# Side chain by side chain: a minibinder for a clostridial anti-sigma factor antagonist

The target, an anti-sigma factor antagonist from Clostridia: MQQAKALQDRVTVVLAGELDHYTASQIRAQLDEILQDPTLNHLVLDMGNLTFMDSSGIGVLLGRLRILQMRGGSLSVKNMQPPIAKLFRLTGMHRVITVLDEFKGGQSE

The starting minibinder, 81 residues long: SNSENIEGMSPEEKEELIKTKKEIREAIVLLLKMMAKNLKIVIKIIEKGEASDPKEKERIESILEDNRDVGEHVIMLAKQL

This is the structural model for those sequences.
């Protein structure tokens, strides 16, 4: 059971549209429902279809990071559009959330 | 943290450390400004008498929970100064 857990303990979720004060509670609730499975240790957010994110998004991501860190797991992001990637860097999120790229796959698979 | 005081740092390494600490200070300020803006939104909802609307109540709670998590990130960043 524990060995099979590594293949089943990661989930990728596609975020689309906008993540702001009006959508944050819905997106938070959707992510929290996925994370109700306590065996999920790693969450990957595919942000390629996310066109806007503000401070509510920073909070949503940090809250989910907290949940995953309490399990000894991780939160990662990929495919950020340039304005969101800049916000990520400016707020220091890259220091606690792994930013994946096309060729950084040695340990993530 | 305490590794910033290692005497063996090259001039380039010292310059990069200074740049990194400046970026951290700027991130903290930006995050604090975001938290203040979030609080202003909550204040407006309450002042308009809209806090009893279930949708606005959920929005207030979400904003305040976000600020707590952002504040914890600020604390983590501050420990790196």
């Amino acid at each position: 059971m524990q060995q099979a857990k590594a293949l089943q303990d990661r989930v990728t979720v596609v975020l689309a549209g906008e993540l702001d004060h009006y959508t944050a509670s819905q997106i938070r609730a959707q992510l929290d429902e996925i994370l109700q499975d306590p065996t999920l240790n790693h969450l990957v957010l595919d942000m390629g279809n996310l066109t806007f994110m503000d401070s509510s998004g920073i909070g949503v991501l940090l809250g989910r990071l907290r949940i995953l860190q309490m399990r000894g797991g991780s939160l990662s992001v990929k495919n950020m559009q340039p304005p969101i990637a800049k916000l990520f860097r400016l707020t220091g999120m890259h220091r606690v959330i792994t930013v994946l790229d096309e060729f950084k796959g040695g340990q993530s698979e | 943290s305490n590794s910033e005081n290692i005497e063996g740092m090259s001039p380039e390494e010292k310059e990069e450390l200074i740049k990194t600490k400046k970026e951290i200070r700027e991130a903290i300020v930006l995050l604090l400004k975001m938290m203040a803006k979030n609080l202003k939104i909550v204040i407006k909802i309450i002042e308009k008498g809209e806090a009893s609307d279930p949708k606005e109540k959920e929005r207030i709670e979400s904003i305040l929970e976000d600020n707590r998590d952002v504040g914890e990130h600020v604390i983590m960043l501050a420990k790196q100064l």

Helices 1 and 2 of the binder lie across a site whose largely nonpolar middle includes target I58, G59, L62, L87, L90, T91, M93 and V96. Target H21, Y22, S25, D54, S55 and S56 form a more polar flank, while R28, R66 and R95 bring positive charge.

All structures and binding outcomes here come from computation, and none from experiment. Each round makes substitutions in the template, meaning the best binder so far.

## Round 1: H73→L

What does H73→L, a leucine for a histidine in helix 2, do to the starting design?

Prediction: Computed affinity is far lower, and the template stays. H73 rests against target L62 and V96 and hydrogen-bonds to the backbone of T91, whereas the leucine variant has no reliable bound structure. Losing the flat ring, the hydrogen bond or both could be responsible.

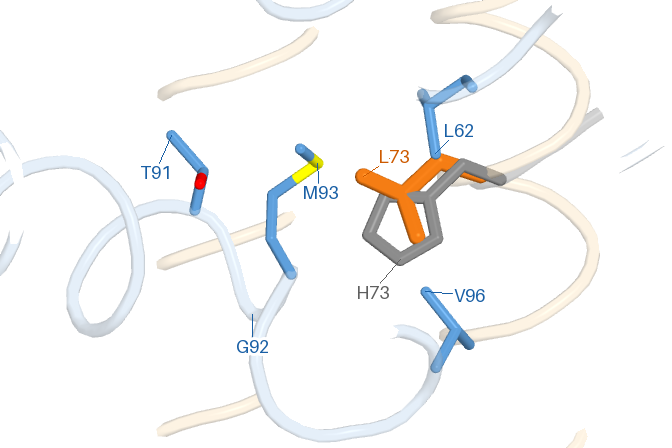
H73→L, with the old side chain in gray, the new one in orange, and target L62, T91, G92, M93 and V96 in blue. These views use one predicted model apiece and draw its polar contacts as dashes; the text counts only contacts that most of the models share.

## Round 2: L30→M/R59→N

How does the design fare with L30→M/R59→N, which alters both helices?

Prediction: The pair is predicted to diminish binding and is dropped. Methionine keeps leucine's contacts with target L90 and T91. The short asparagine loses arginine's contact with target Y22, and the salt bridge from binder E65 to target R28 also disappears. That casts suspicion on position 59, although neither substitution is isolated.

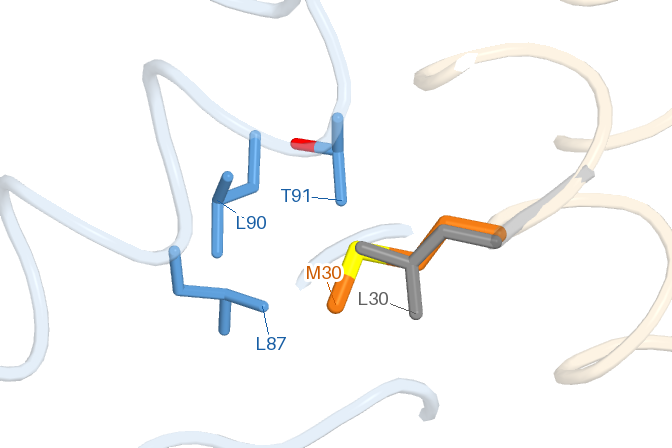
L30→M beside target L87, L90 and T91.

## Round 3: E65→Y

What follows from E65→Y, which trades an acid in helix 2 for an aromatic ring?

Prediction: Expected affinity is about the same, so the template keeps E65. Glutamate forms a salt bridge with target R28, while tyrosine finds no lasting partner. Binder M34 gains contact with target I58, but binder N38 and R59 lose target S55 and Y22, respectively. The bridge seems dispensable, perhaps because binder D66 also pairs with R28.

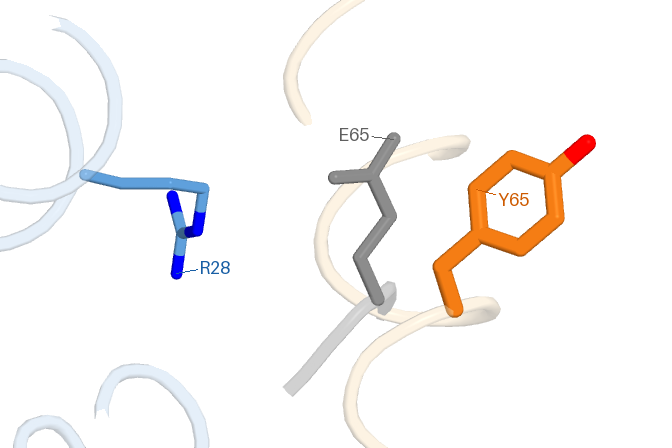
E65→Y and target R28.

## Round 4: A27→L

What happens when A27→L enlarges a side chain in helix 1?

Prediction: Modelled affinity falls steeply, and alanine stays. A27 sits against target T91, and with leucine the binder cannot be placed with confidence. The chains probably approach too closely here to admit a large branched group.

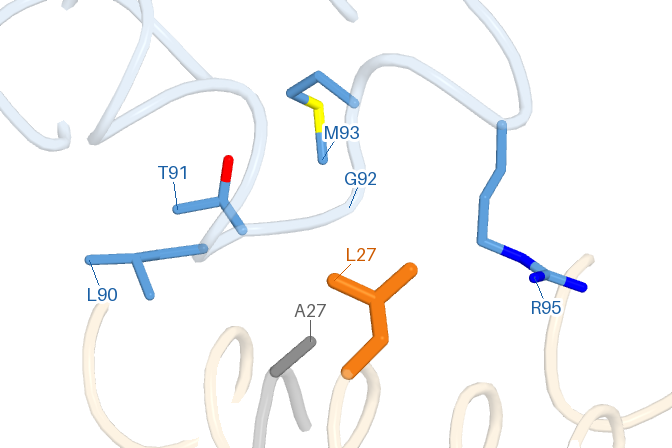
A27→L near target L90, T91, G92, M93 and R95.

## Round 5: L31→H

How does L31→H, a polar ring in helix 1, affect the design?

Prediction: It is predicted to diminish binding greatly and is discarded. L31 lies against target T91, but the histidine variant yields no convincing complex. Burying histidine's nitrogens without hydrogen-bond partners is a plausible cost.

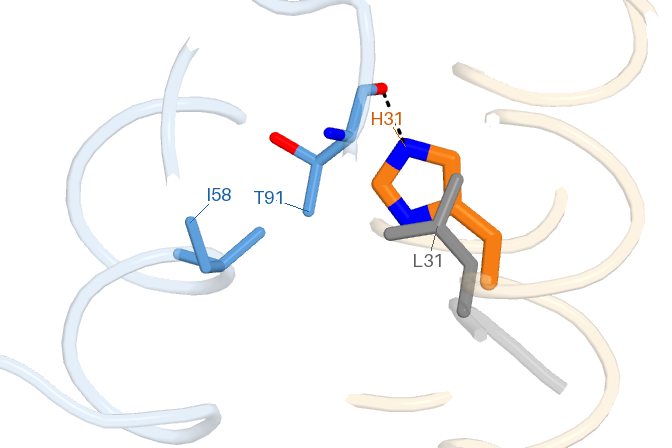
L31→H with target I58 and T91.

## Round 6: A27→G

What if A27→G removes this helix 1 side chain altogether?

Prediction: Computed affinity is much lower, leaving the template unchanged. Alanine's methyl group meets target T91, and without it no dependable binding arrangement emerges. Glycine may leave a gap or loosen the helix. Together with round 4, this suggests a narrow size preference.

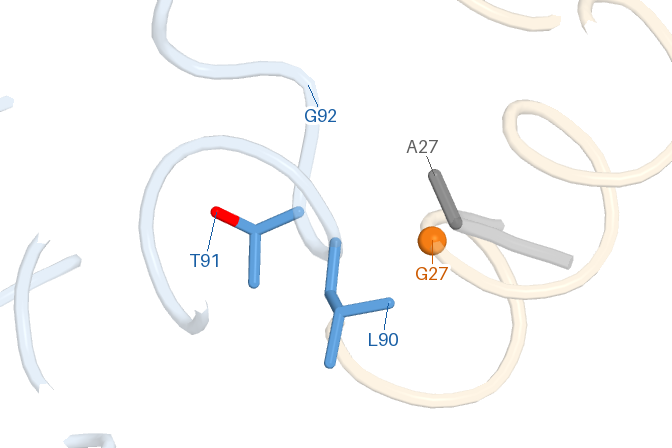
A27→G next to target L90, T91 and G92.

## Round 7: R68→G

What comes of R68→G, which takes a long, positive side chain off helix 2?

Prediction: The substitution is predicted to boost binding, and G68 enters the template. Neither residue has a stable contact with the target, so the effect appears indirect. Binder D69 gains a salt bridge with target R66, binder N38 a hydrogen bond to target S56, and binder M34 contact with target I58. Removing the neighboring positive charge may free D69 to pair across the interface.

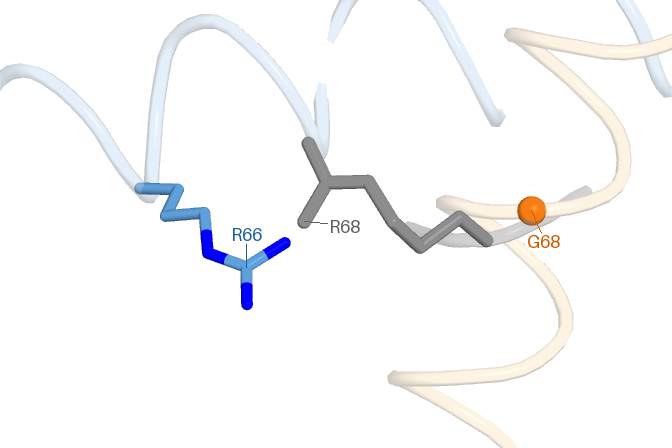
R68→G and target R66.

## Round 8: E23→D/D69→H

What is the effect of E23→D/D69→H, shortening an acid in helix 1 and replacing another in helix 2?

Prediction: Expected affinity is lower, and neither is kept. Position 23 has no consistent target partner in either form. H69 meets target L62 and G63 but gives up aspartate's contact with G59 and salt bridge with R66. Binder M34, N38 and E58 also lose contacts on the polar flank. The missing charge pair is a likely contributor.

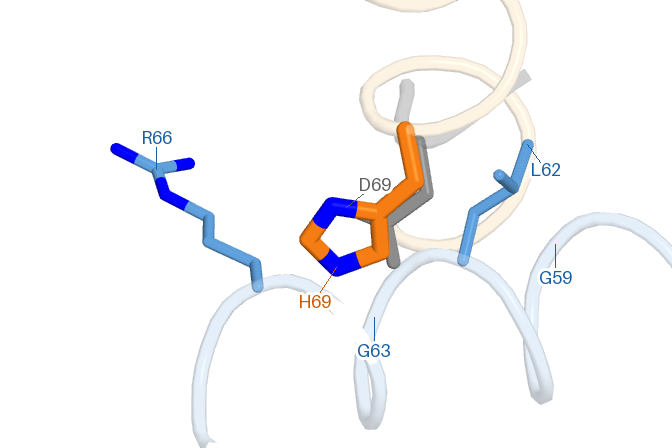
D69→H among target G59, L62, G63 and R66.

## Round 9: E58→Y/L77→I

How does the template respond to E58→Y/L77→I, near opposite ends of helix 2?

Prediction: A large drop in modelled affinity rules out the pair. E58 hydrogen-bonds to target S25, while L77 only grazes target T91 and R95. The variant has no trustworthy bound structure, so the contacts cannot show which substitution matters.

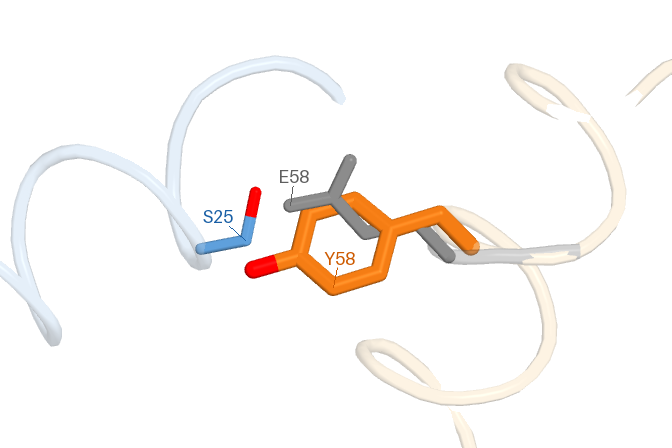
E58→Y beside target S25.

## Round 10: D66→Y

What does D66→Y, a bulky ring midway along helix 2, bring?

Prediction: Tyrosine is predicted to diminish binding sharply, so D66 remains. The ring touches target S56, as aspartate does, and reaches G59, but the salt bridge with target R28 is gone. Binder M34 and E58 also lose packing against target D54 and S25, respectively. The new contact apparently cannot replace the charge pair.

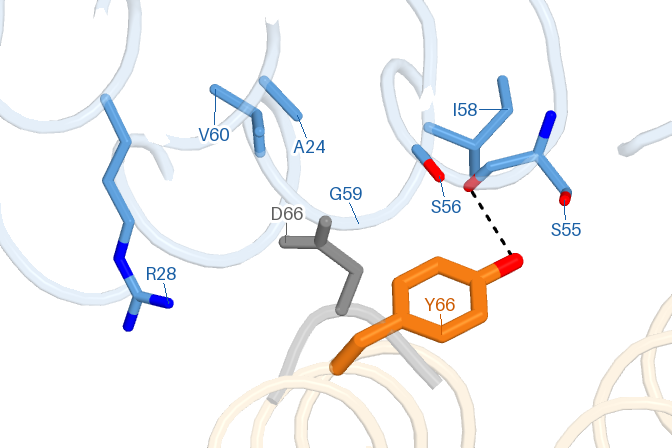
D66→Y with nearby target residues including R28, S56 and G59.

## Round 11: R59→K

What results from R59→K, which exchanges one positive side chain in helix 2 for another?

Prediction: Computed affinity is lower, and the template holds. Arginine leans on target Y22, whereas lysine merely brushes H21 and Y22. Binder D69 gains target L62 and G63, but binder M34 loses target D54 and L87, and binder N38 its hydrogen bond to target S56. In this template, arginine's flat tip may suit the tyrosine ring better.

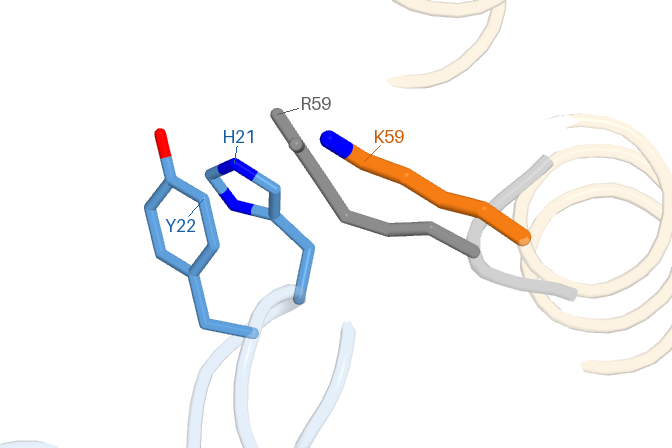
R59→K near target H21 and Y22.

## Round 12: E65→Q/D66→L

What happens when E65→Q/D66→L neutralizes adjacent acids in helix 2?

Prediction: Expected affinity is far lower, and both acids stay. Neither replacement can form a salt bridge with target R28: Q65 just skims it, and L66 settles against target G59 and V60. Binder N38 also loses its hydrogen bond to target S56. Rounds 3 and 10 suggest that D66 is the costlier loss.

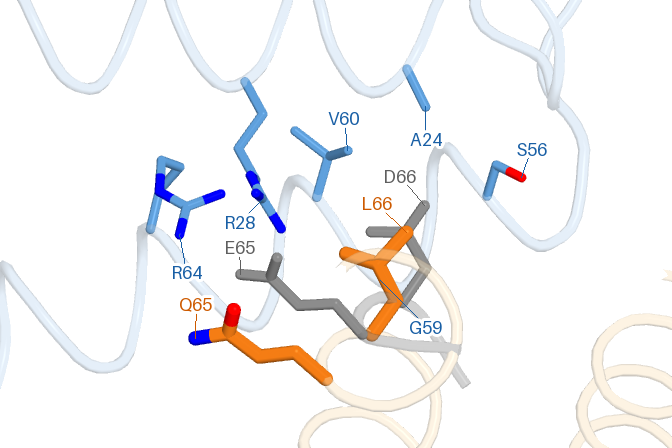
E65→Q/D66→L with target residues including R28, S56, G59 and V60.

## Round 13: I24→M/E65→N

How does I24→M/E65→N fare, with a flexible side chain in helix 1 and a short amide in helix 2?

Prediction: Together they are predicted to diminish binding severely, and are set aside. In the template, I24 contacts target R95 and E65 pairs with target R28, but the variant's placement is uncertain. The earlier tolerance of E65→Y hints at position 24 as the cause, though asparagine may behave differently from tyrosine.

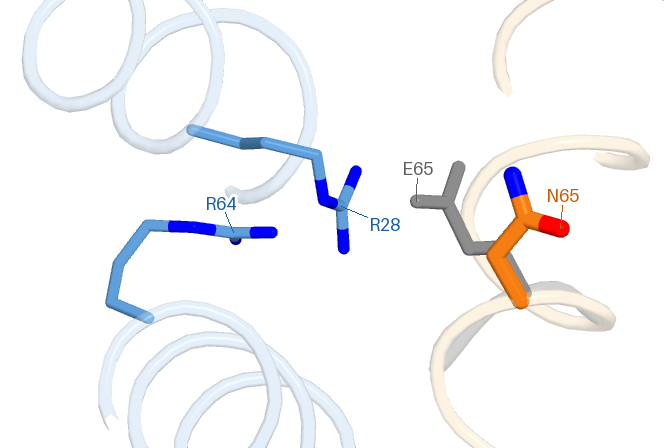
E65→N with target R28 and R64.

## Round 14: H73→F

What does H73→F, one aromatic ring for another in helix 2, do?

Prediction: Modelled affinity is much higher, and F73 joins the template. Histidine touches target L62 and M93 and hydrogen-bonds to the T91 backbone. Phenylalanine gives up that bond, keeps L62 and M93, and adds target G92 and V96. A larger, nonpolar ring probably fills this hydrophobic patch well enough to outweigh the lost bond.

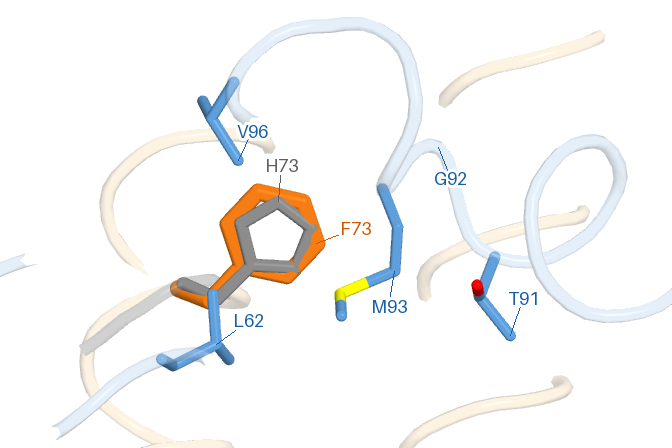
H73→F among target L62, T91, G92, M93 and V96.

## Round 15: L31→Y/V70→L

What if L31→Y/V70→L adds bulk to both helices?

Prediction: The combination is predicted to diminish binding greatly and is not retained. Binder L31 and V70 both meet target I58, and L31 also touches target T91. No credible complex emerges with the larger residues, possibly because one or both crowd this region.

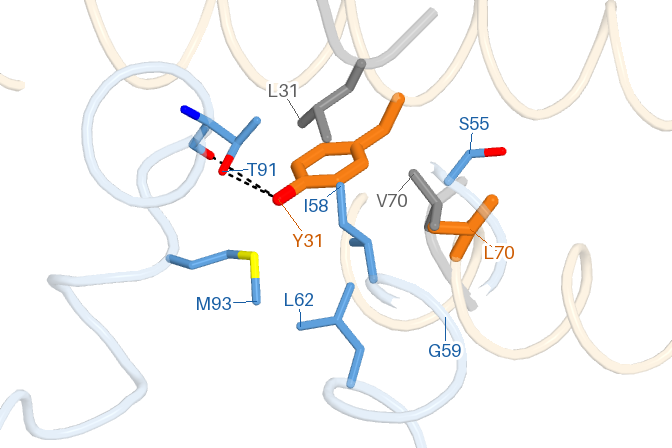
L31→Y/V70→L with target residues including I58, L62 and T91.

## Round 16: F73→L

How does F73→L, an aliphatic side chain for an aromatic one, compare?

Prediction: Computed affinity is far lower, so F73 stays. Its contacts with target L62, G92, M93 and V96 give way to an unreliable binding arrangement. Since leucine also falls short of histidine, the patch seems to need a flat ring as well as favoring nonpolar character.

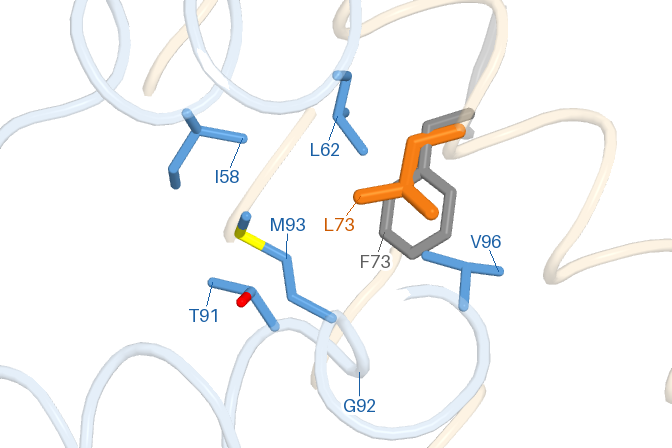
F73→L near target I58, L62, T91, G92, M93 and V96.

## Round 17: R59→K/N67→Q

What comes of R59→K/N67→Q, which combines lysine with a longer amide in helix 2?

Prediction: The pair is predicted to boost binding, and both are carried forward. Lysine again trades arginine's contact with target Y22 for a light touch on H21 and Y22. N67 hydrogen-bonds to target S55, while Q67 reaches S56 as well, and binder N38 gains a hydrogen bond to target H21. Given round 11, glutamine's reach is the likelier benefit, but it is never tried alone and the template has since changed.

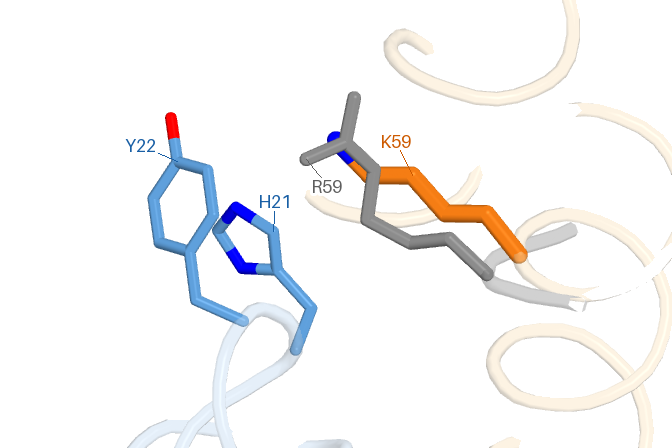
R59→K beside target H21 and Y22.

## What does this target want from a binder?

The best design carries R59→K/N67→Q/R68→G/H73→F, and its predicted affinity is far higher than the starting design's, with a confidently modelled interface.

Its sequence: SNSENIEGMSPEEKEELIKTKKEIREAIVLLLKMMAKNLKIVIKIIEKGEASDPKEKEKIESILEDQGDVGEFVIMLAKQL

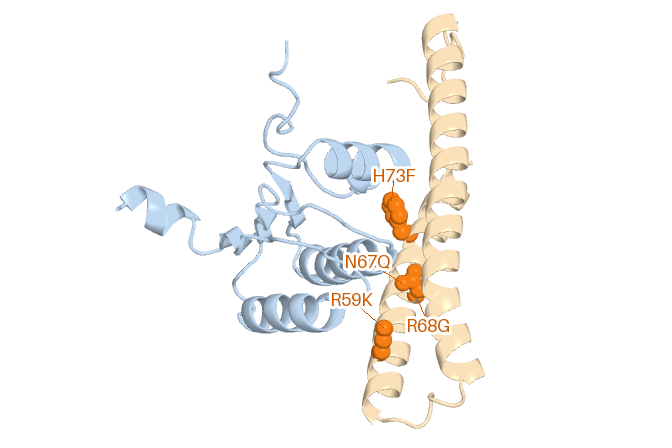
The whole final complex, with the target in pale blue, the binder in pale orange, and side chains that differ from the start as orange spheres.

The predictions favor a closely fitted nonpolar center: phenylalanine at binder position 73 against target L62, G92, M93 and V96, alanine at 27 against target T91, and leucine at 31 beside valine at 70 over target I58. Binder I24, L30, M34 and M76 extend this surface.

Around it, they favor acids facing the target's arginines, especially binder D66 with R28 and probably binder D69 with R66. Binder E65 seems more replaceable, and the bridge from binder E72 to target R66 is untested. On the polar flank, the amides of binder N38 and Q67 hydrogen-bond to target S55 and S56. Glycine is preferred over arginine at 68, while lysine at 59 is favored only in the design that also has Q67.

The predictions argue against leucine at 73, either leucine or glycine at 27, histidine at 31, enlarging 31 and 70 together, and trading the charge at 66 for bulk.